# Mutations in a minibinder against lipoate--protein ligase

The target was lipoate--protein ligase from Desulfurococcaceae.

Target sequence: MLKSESIVLRHGKTVKIDLVLSDDCRVQEIIISGDFFIYPEESLEGLEERLKGCGEPACIEEAFKTLESSTLLGVNFEDVKRRIAEAVEKCTGVRGGGAD

Starting binder sequence: NLEKLKKAVSVRNPDQKYDKNGNPIYDVTEEEAKKLAEIYEKEAKIRGIKIEIELDKDDILSIIFEDGSKIIFIIQQ

In silico complex, binder last:
Amino acid sequence: MLKSESIVLRHGKTVKIDLVLSDDCRVQEIIISGDFFIYPEESLEGLEERLKGCGEPACIEEAFKTLESSTLLGVNFEDVKRRIAEAVEKCTGVRGGGAD
Amino acid sequence: NLEKLKKAVSVRNPDQKYDKNGNPIYDVTEEEAKKLAEIYEKEAKIRGIKIEIELDKDDILSIIFEDGSKIIFIIQQ
């Protein structure tokens, strides 16, 4: 059973995280959108692809390290990272009995 | 070539604003405007494309491309 979640961050600018977690609480789909800038342009898609399959903090941390060479304007991706990690952790905490 | 320069900074904004001529409008801080201007100048030079960067009295930064199209940044405090 897949779990879908939309996370909205509103700290001046709006960032939306559309997240689908697999039954084993791993990122299956993720789309990050909002009124922010990222350079070079392929950095965001690269991050999204590297996050696929992540189910633990270390995997998420490594995915976000790919942005170290990128310029990010209008968004604090530490906040984005934290919210994704929280969603996965919450999923994992509920996973033991199943569907809720 | 010119379309690639326009895409050098990636933005996914479902509520994208445009002026009456179809030019995209973004709200930015002053620091963001400075960095964006630097990025567009750097990328234009690399690609051999001429651009004009204009800051007017209303704190509107425009990046003006050879075909007359613009990217418009409204500087917010």
């Amino acid at each position: 059973m897949l779990k879908s979640e939309s996370i909205v961050l509103r700290h001046g600018k709006t960032v939306k995280i559309d997240l689908v977690l697999s039954d084993d609480c791993r990122v299956q789909e993720i789309i990050i959108s909002g009124d922010f800038f990222i350079y070079p342009e392929e950095s965001l898609e690269g991050l999204e692809e590297r996050l696929k399959g992540c189910g633990e903090p270390a995997c998420i941390e490594e995915a976000f390290k790919t942005l170290e060479s990128s310029t990010l304007l209008g968004v604090n991706f530490e906040d984005v990272k934290r919210r994704i990690a929280e969603a996965v952790e919450k999923c994992t905490g509920v996973r033991g009995g199943g569907a809720d | 070539n010119l379309e690639k320069l326009k895409k050098a900074v990636s933005v996914r904004n479902p509520d994208q604003k445009y002026d009456k001529n179809g030019n995209p409008i973004y709200d930015v801080t002053e620091e963001e405007a400075k960095k964006l201007a630097e990025i567009y100048e750097k990328e234009a030079k690399i690609r051999g494309i001429k651009i004009e960067i204009e800051l007017d009295k209303d704190d509107i930064l425009s990046i003006i491309f050879e075909d007359g199209s613009k990217i418009i940044f409204i500087i917010q405090q």

All structures and changes in binding described here were computed predictions, and none was checked by measurement.

1. The first candidate carried E43V and F73V and ranked worse than the starting design, which remained the reference (the best design so far). Binder Glu43, in the second helix, had hydrogen-bonded to and rested against target Tyr39, while binder Phe73, in the fourth strand, had touched target Phe37. The mutant complex could not be modelled reliably. Valine offers neither a hydrogen-bonding side chain nor a ring's reach, so either loss may have mattered.

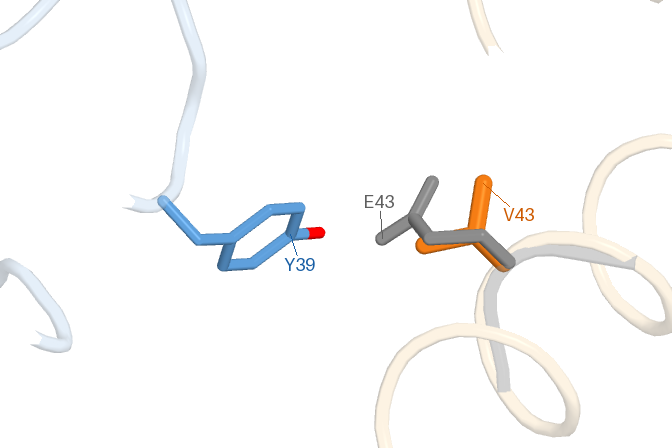
E43V is overlaid on the earlier design's pose beside target Tyr39, with the old side chain gray, the new one orange and the target blue. Throughout, dashed lines are the polar contacts of just the one model drawn; the text follows the consensus of the predictions, so the two can differ.

2. With A8M, predicted binding was essentially unchanged. Ala8, in a binder loop, had only grazed target Tyr39, Pro40 and Glu41. Methionine made a backbone-to-backbone hydrogen bond with that glutamate, and binder Val11 gained contact with target Phe36. These additions brought no clear benefit, and the mutation was dropped.

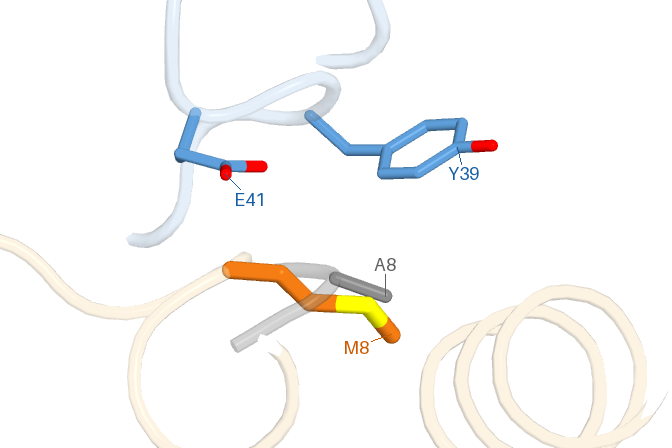
Binder mutation A8M is shown with target Tyr39 and Glu41.

3. K35Y with I39Y scored below the reference and was set aside. In the binder's second helix, Lys35 had leaned on target Leu73, and Ile39 on target Tyr39 and Thr71. No dependable placement emerged for the candidate. Two bulky rings one helical turn apart may have been hard to accommodate, though their effects could not be separated.

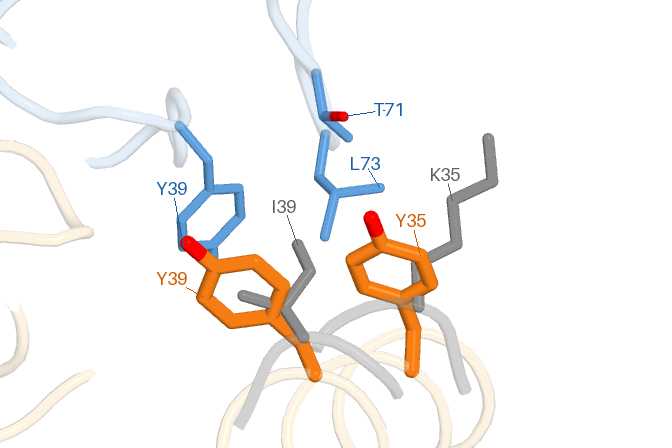
Binder mutations I39Y and K35Y appear with target Tyr39, Thr71 and Leu73.

4. Pairing E32Y with E43V was computed to be unfavorable, so the reference stood. Binder Glu32, also in the second helix, had formed a salt bridge with target Lys13, touched target Leu73 and hydrogen-bonded to the backbone of target Gly74. The new arrangement was uncertain, but tyrosine could not supply that salt bridge, nor valine the hydrogen bond to target Tyr39.

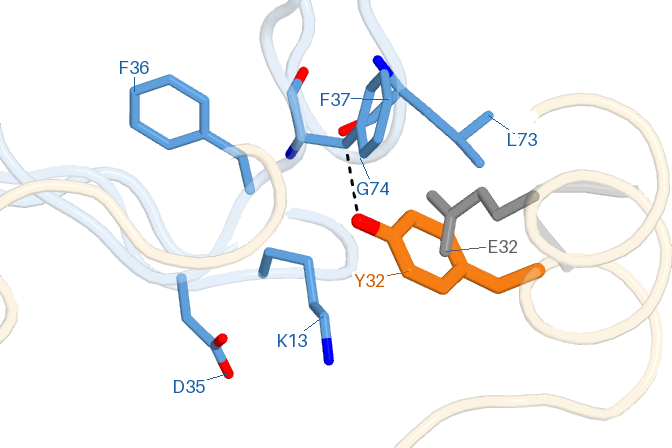
Binder mutation E32Y is drawn among target Lys13, Phe37, Leu73 and Gly74.

5. N13D and L36F together reduced predicted binding, and neither was kept. Binder Asn13 had lain against target Gly34 and Asp35, and binder Leu36 against target Phe37 and Leu73. Without a trustworthy model, two explanations remained plausible: the new aspartate may have been repelled by target Asp35, or phenylalanine may have crowded a hydrophobic spot that suited leucine.

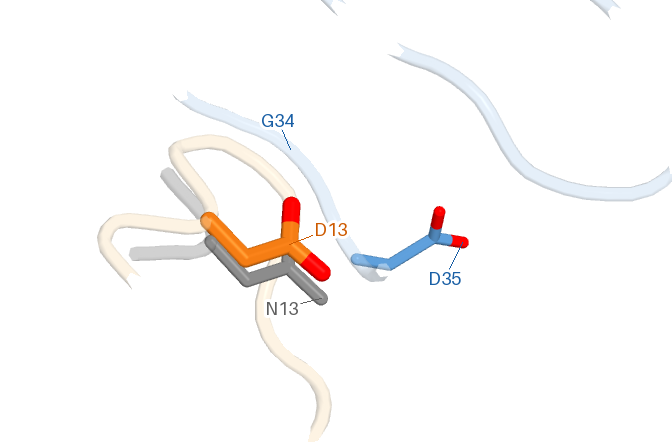
Binder mutation N13D is shown near target Gly34 and Asp35.

6. A candidate with N13I and I39L ranked about level with the reference and was not adopted. Binder Ile13 still touched target Asp35 but no longer Gly34, and binder Leu39 still touched target Tyr39 but no longer Thr71. The lost contacts were perhaps dispensable, although opposing effects of the two mutations could also have cancelled.

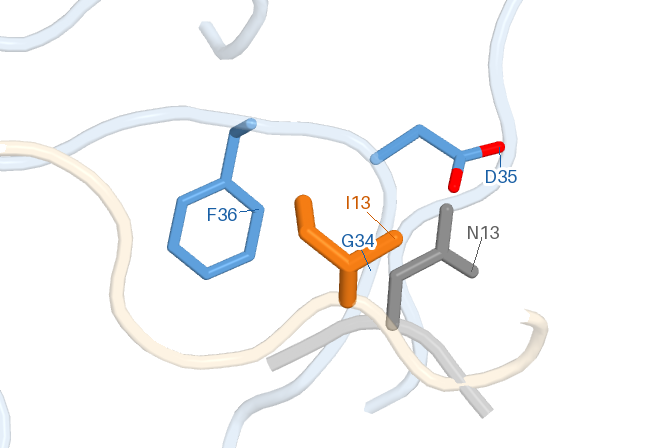
Binder mutation N13I appears beside target Gly34, Asp35 and Phe36.

7. S10T plus E32M improved predicted binding, and this candidate became the reference. In the binder loop, Thr10 kept serine's backbone hydrogen bond with target Ile38 and added packing against target Ile38 and Leu44. It also hydrogen-bonded to the backbone of target Glu41, a residue serine had simply touched. Binder Met32 gave up glutamate's salt bridge and hydrogen bond and lay against target Phe37, Leu73 and Gly74. Threonine's extra methyl group and methionine's flexible nonpolar chain both plausibly suited these hydrophobic neighbours, but neither could be credited alone.

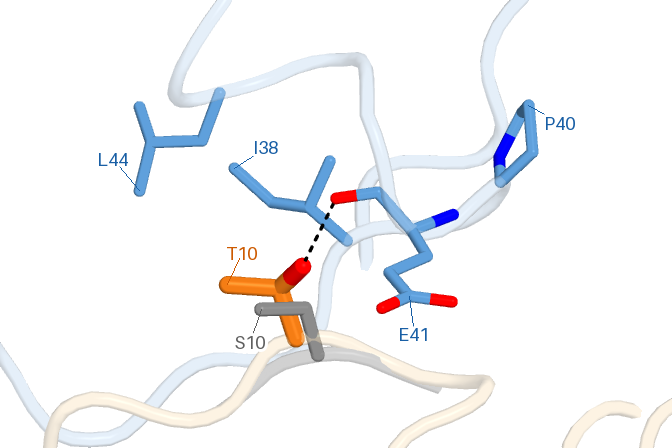
Binder mutation S10T is shown with target Ile38, Pro40, Glu41 and Leu44.

8. R12L with E43T ranked far worse than the new reference and was discarded. Arg12, in the binder loop, had been extensively engaged with the target: a salt bridge to Glu48, a hydrogen bond to the Ile32 backbone, a backbone-to-backbone bond with Gly34, and packing on Ser33 and Leu44. The candidate could not be placed with confidence. Leucine lacks arginine's charge and length, and threonine may have fallen short of target Tyr39.

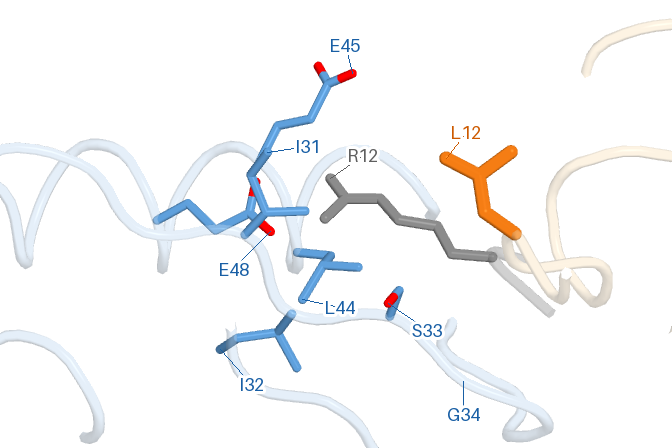
Binder mutation R12L is drawn with target Ile32, Ser33, Gly34, Leu44 and Glu48.

9. On its own, R12A was expected to reduce affinity, and arginine stayed. Binder Ala12 merely brushed target Ser33 and Gly34, with the salt bridge, the hydrogen bonds and the contact with target Leu44 all gone. Even the backbone-to-backbone bond disappeared, although alanine is chemically able to make it. This suggested that the arginine side chain helped hold the loop against the target.

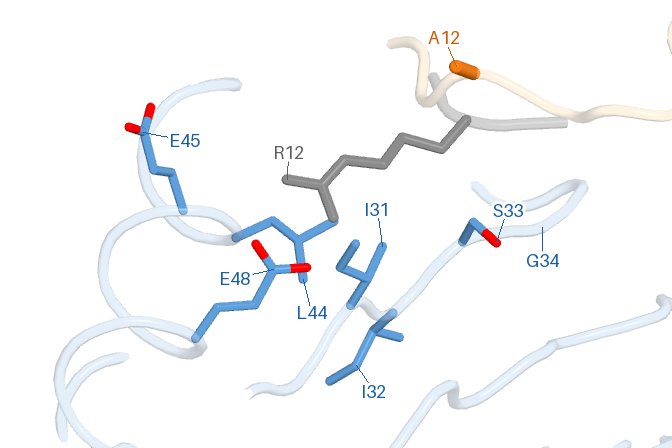
Binder mutation R12A appears with target Ile32, Ser33, Gly34, Leu44 and Glu48.

10. The single mutation M32K scored far below the reference, which kept its methionine. That residue had covered target Phe37, Leu73 and Gly74, whereas the lysine candidate yielded no reliable complex. Since glutamate had been tolerated here, the sign of the charge probably mattered. Lysine would bring a positive charge to a hydrophobic patch near target Lys13, glutamate's former partner.

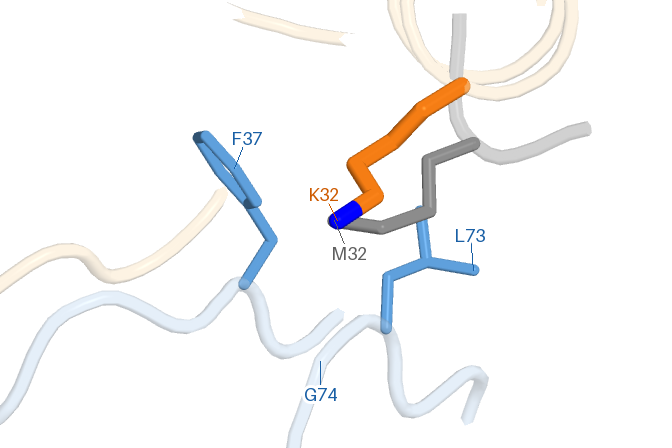
Binder mutation M32K is shown beside target Phe37, Leu73 and Gly74.

11. N13Q was computed to be favorable and was carried forward. In the reference, binder Asn13 had touched target Gly34 and Asp35 and shared a backbone hydrogen bond with the glycine. Glutamine, which carries the same amide on a longer chain, contacted only the aspartate. The contacts therefore did not explain the gain.

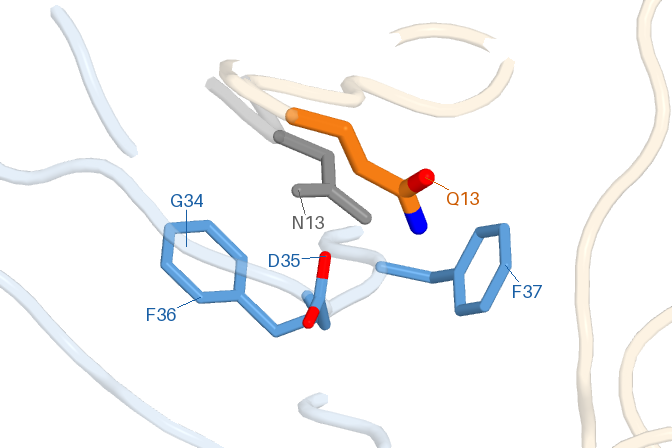
Binder mutation N13Q is drawn alongside target Gly34, Asp35, Phe36 and Phe37.

12. Together, A8V and K35I ranked better, and both entered the reference. Binder Val8 kept a backbone hydrogen bond with target Glu41 that alanine had by then also acquired. Binder Ile35 rested on target Leu73, as lysine had. The partners were thus the same, and while a branched hydrocarbon may have matched leucine better than a charged chain did, the contribution of each mutation was unknown.

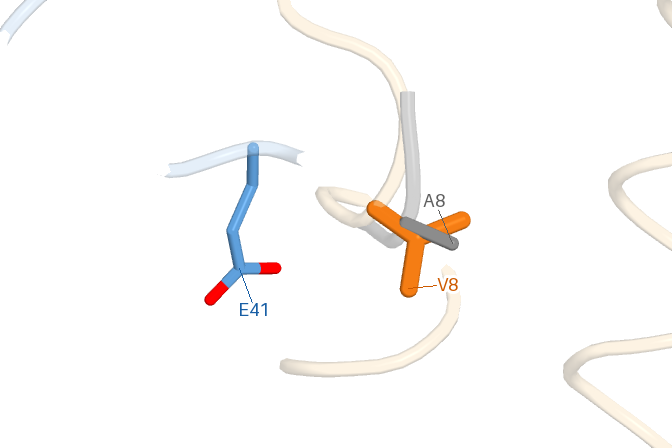
Binder mutation A8V appears next to target Glu41.

13. Combining R12D and I39Y sharply reduced predicted binding, leaving the reference in place. The resulting geometry was too uncertain to interpret. Aspartate would put a negative charge where binder Arg12 had paired with target Glu48, plausibly turning attraction into repulsion. Binder Ile39 had packed against target Tyr39, and a larger ring there may have added to the cost.

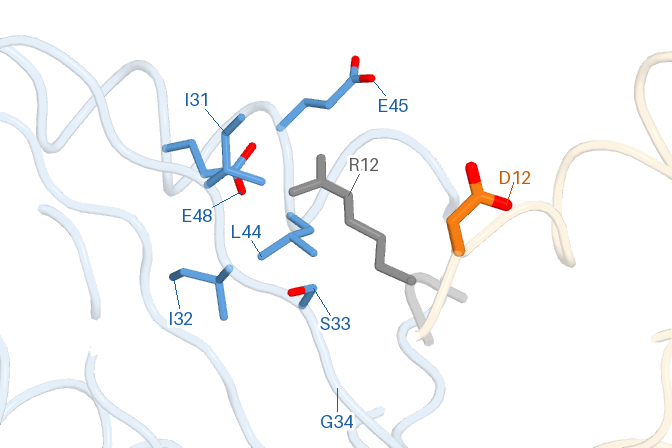
Binder mutation R12D is overlaid on the earlier design's pose near target Ile32, Ser33, Gly34, Leu44 and Glu48.

14. The candidate bearing Q13L and I35Y scored below the reference and was not retained. Binder Leu13 still touched target Asp35 but lacked the hydrogen bond that glutamine made in the current reference. Binder Tyr35 stayed on target Leu73. Elsewhere, binder Lys42 gained contact with target Tyr39, and binder Pro14 lost contact with target Gly34. Because isoleucine had been tolerated at binder position 13, the bulky tyrosine was as plausible a cause as the missing bond.

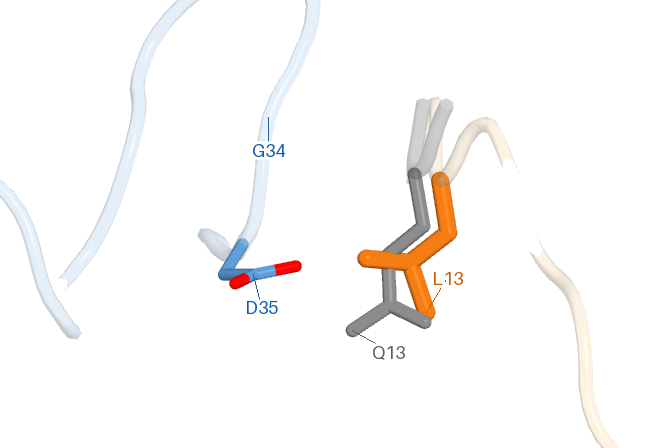
Binder mutation Q13L is shown with target Gly34 and Asp35.

15. Y26E with E43D was computed to be strongly unfavorable, and both were dropped. In the binder's first strand, Glu26 still touched target Phe37, but offered a charged group in place of an aromatic partner. Binder Asp43 kept the hydrogen bond to target Tyr39 without glutamate's packing. The binder loop's contacts also shifted: Val8 met target Tyr39, Thr10 traded packing on target Leu44 for Glu41, and Pro14 left target Gly34. Poorer coverage of the two target rings was a likely contributor.

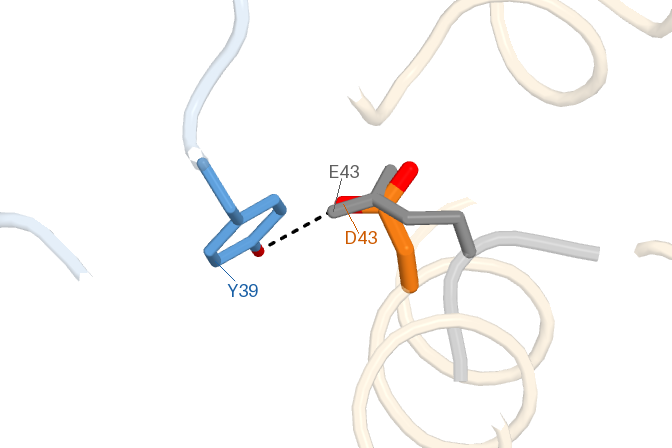
Binder mutation E43D is drawn beside target Tyr39.

16. V11T and P14I were jointly expected to enhance affinity, making this candidate the reference. Binder Thr11 lay on target Phe37 just as the similarly shaped valine had. Binder Pro14 had reached only target Gly34, whereas isoleucine also reached Thr14 and Ser33 in the target's strands. That broader packing offered a reasonable explanation, though neither mutation was tested alone.

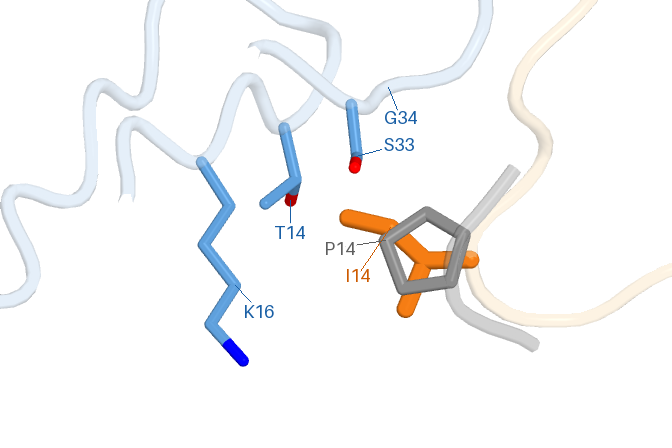
Binder mutation P14I appears among target Thr14, Lys16, Ser33 and Gly34.

17. With R12N and L36Y, the candidate ranked far worse, and the reference held. Binder Arg12 had retained its network, now including target Phe36, and binder Leu36 had still touched target Phe37 and Leu73. No credible placement was found for the mutant. Short, neutral asparagine could not replace the salt bridge to target Glu48, and tyrosine may have been too large for leucine's place.

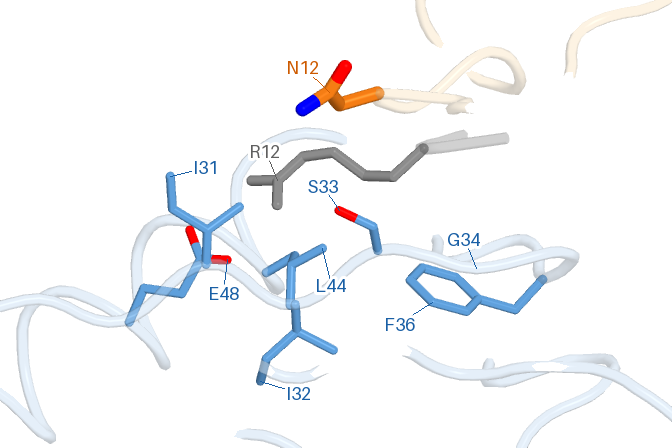
Binder mutation R12N is overlaid on the earlier design's pose with target Ile32, Ser33, Gly34, Phe36, Leu44 and Glu48.

The best design overall was candidate 16, which carried A8V, S10T, V11T, N13Q, P14I, E32M and K35I. It ranked far better than the starting design, and its interface was predicted with confidence.

Final binder sequence: NLEKLKKVVTTRQIDQKYDKNGNPIYDVTEEMAKILAEIYEKEAKIRGIKIEIELDKDDILSIIFEDGSKIIFIIQQ

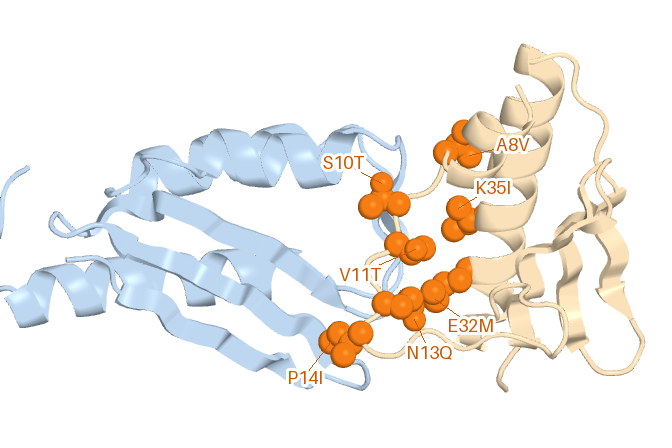
The whole final complex is shown with the target pale blue, the binder pale orange and the side chains that differ from the start as orange spheres.

Against this target, the predictions favored a binder loop, positions 8 to 14, held by backbone hydrogen bonds to target Gly34, Ile38 and Glu41. Its clearest requirement was Arg12, long and positive enough to pair with target Glu48, and every candidate that replaced it ranked worse. Within that loop, glutamine was preferred to asparagine at position 13. The branched residues Val8, Thr10, Thr11 and Ile14 each arrived in a favorable pair of mutations.

The predictions also favored nonpolar cover for target Phe37 and Leu73. Binder Tyr26, Val28 and Phe73 joined the loop around the phenylalanine, binder Ile35 met the leucine, and binder Met32 and Leu36 touched both. Target Tyr39 received packing from binder Val9, Ile39 and Glu43, and hydrogen bonds from binder Lys42 and Glu43.

The clearest things to avoid in the binder were losing Arg12 and placing lysine at position 32. The predictions also disfavored aromatic rings at helix positions 32, 35, 36 and 39, shorter replacements for Glu43, and removal of the rings at positions 26 and 73, although those warnings rested entirely on paired mutations.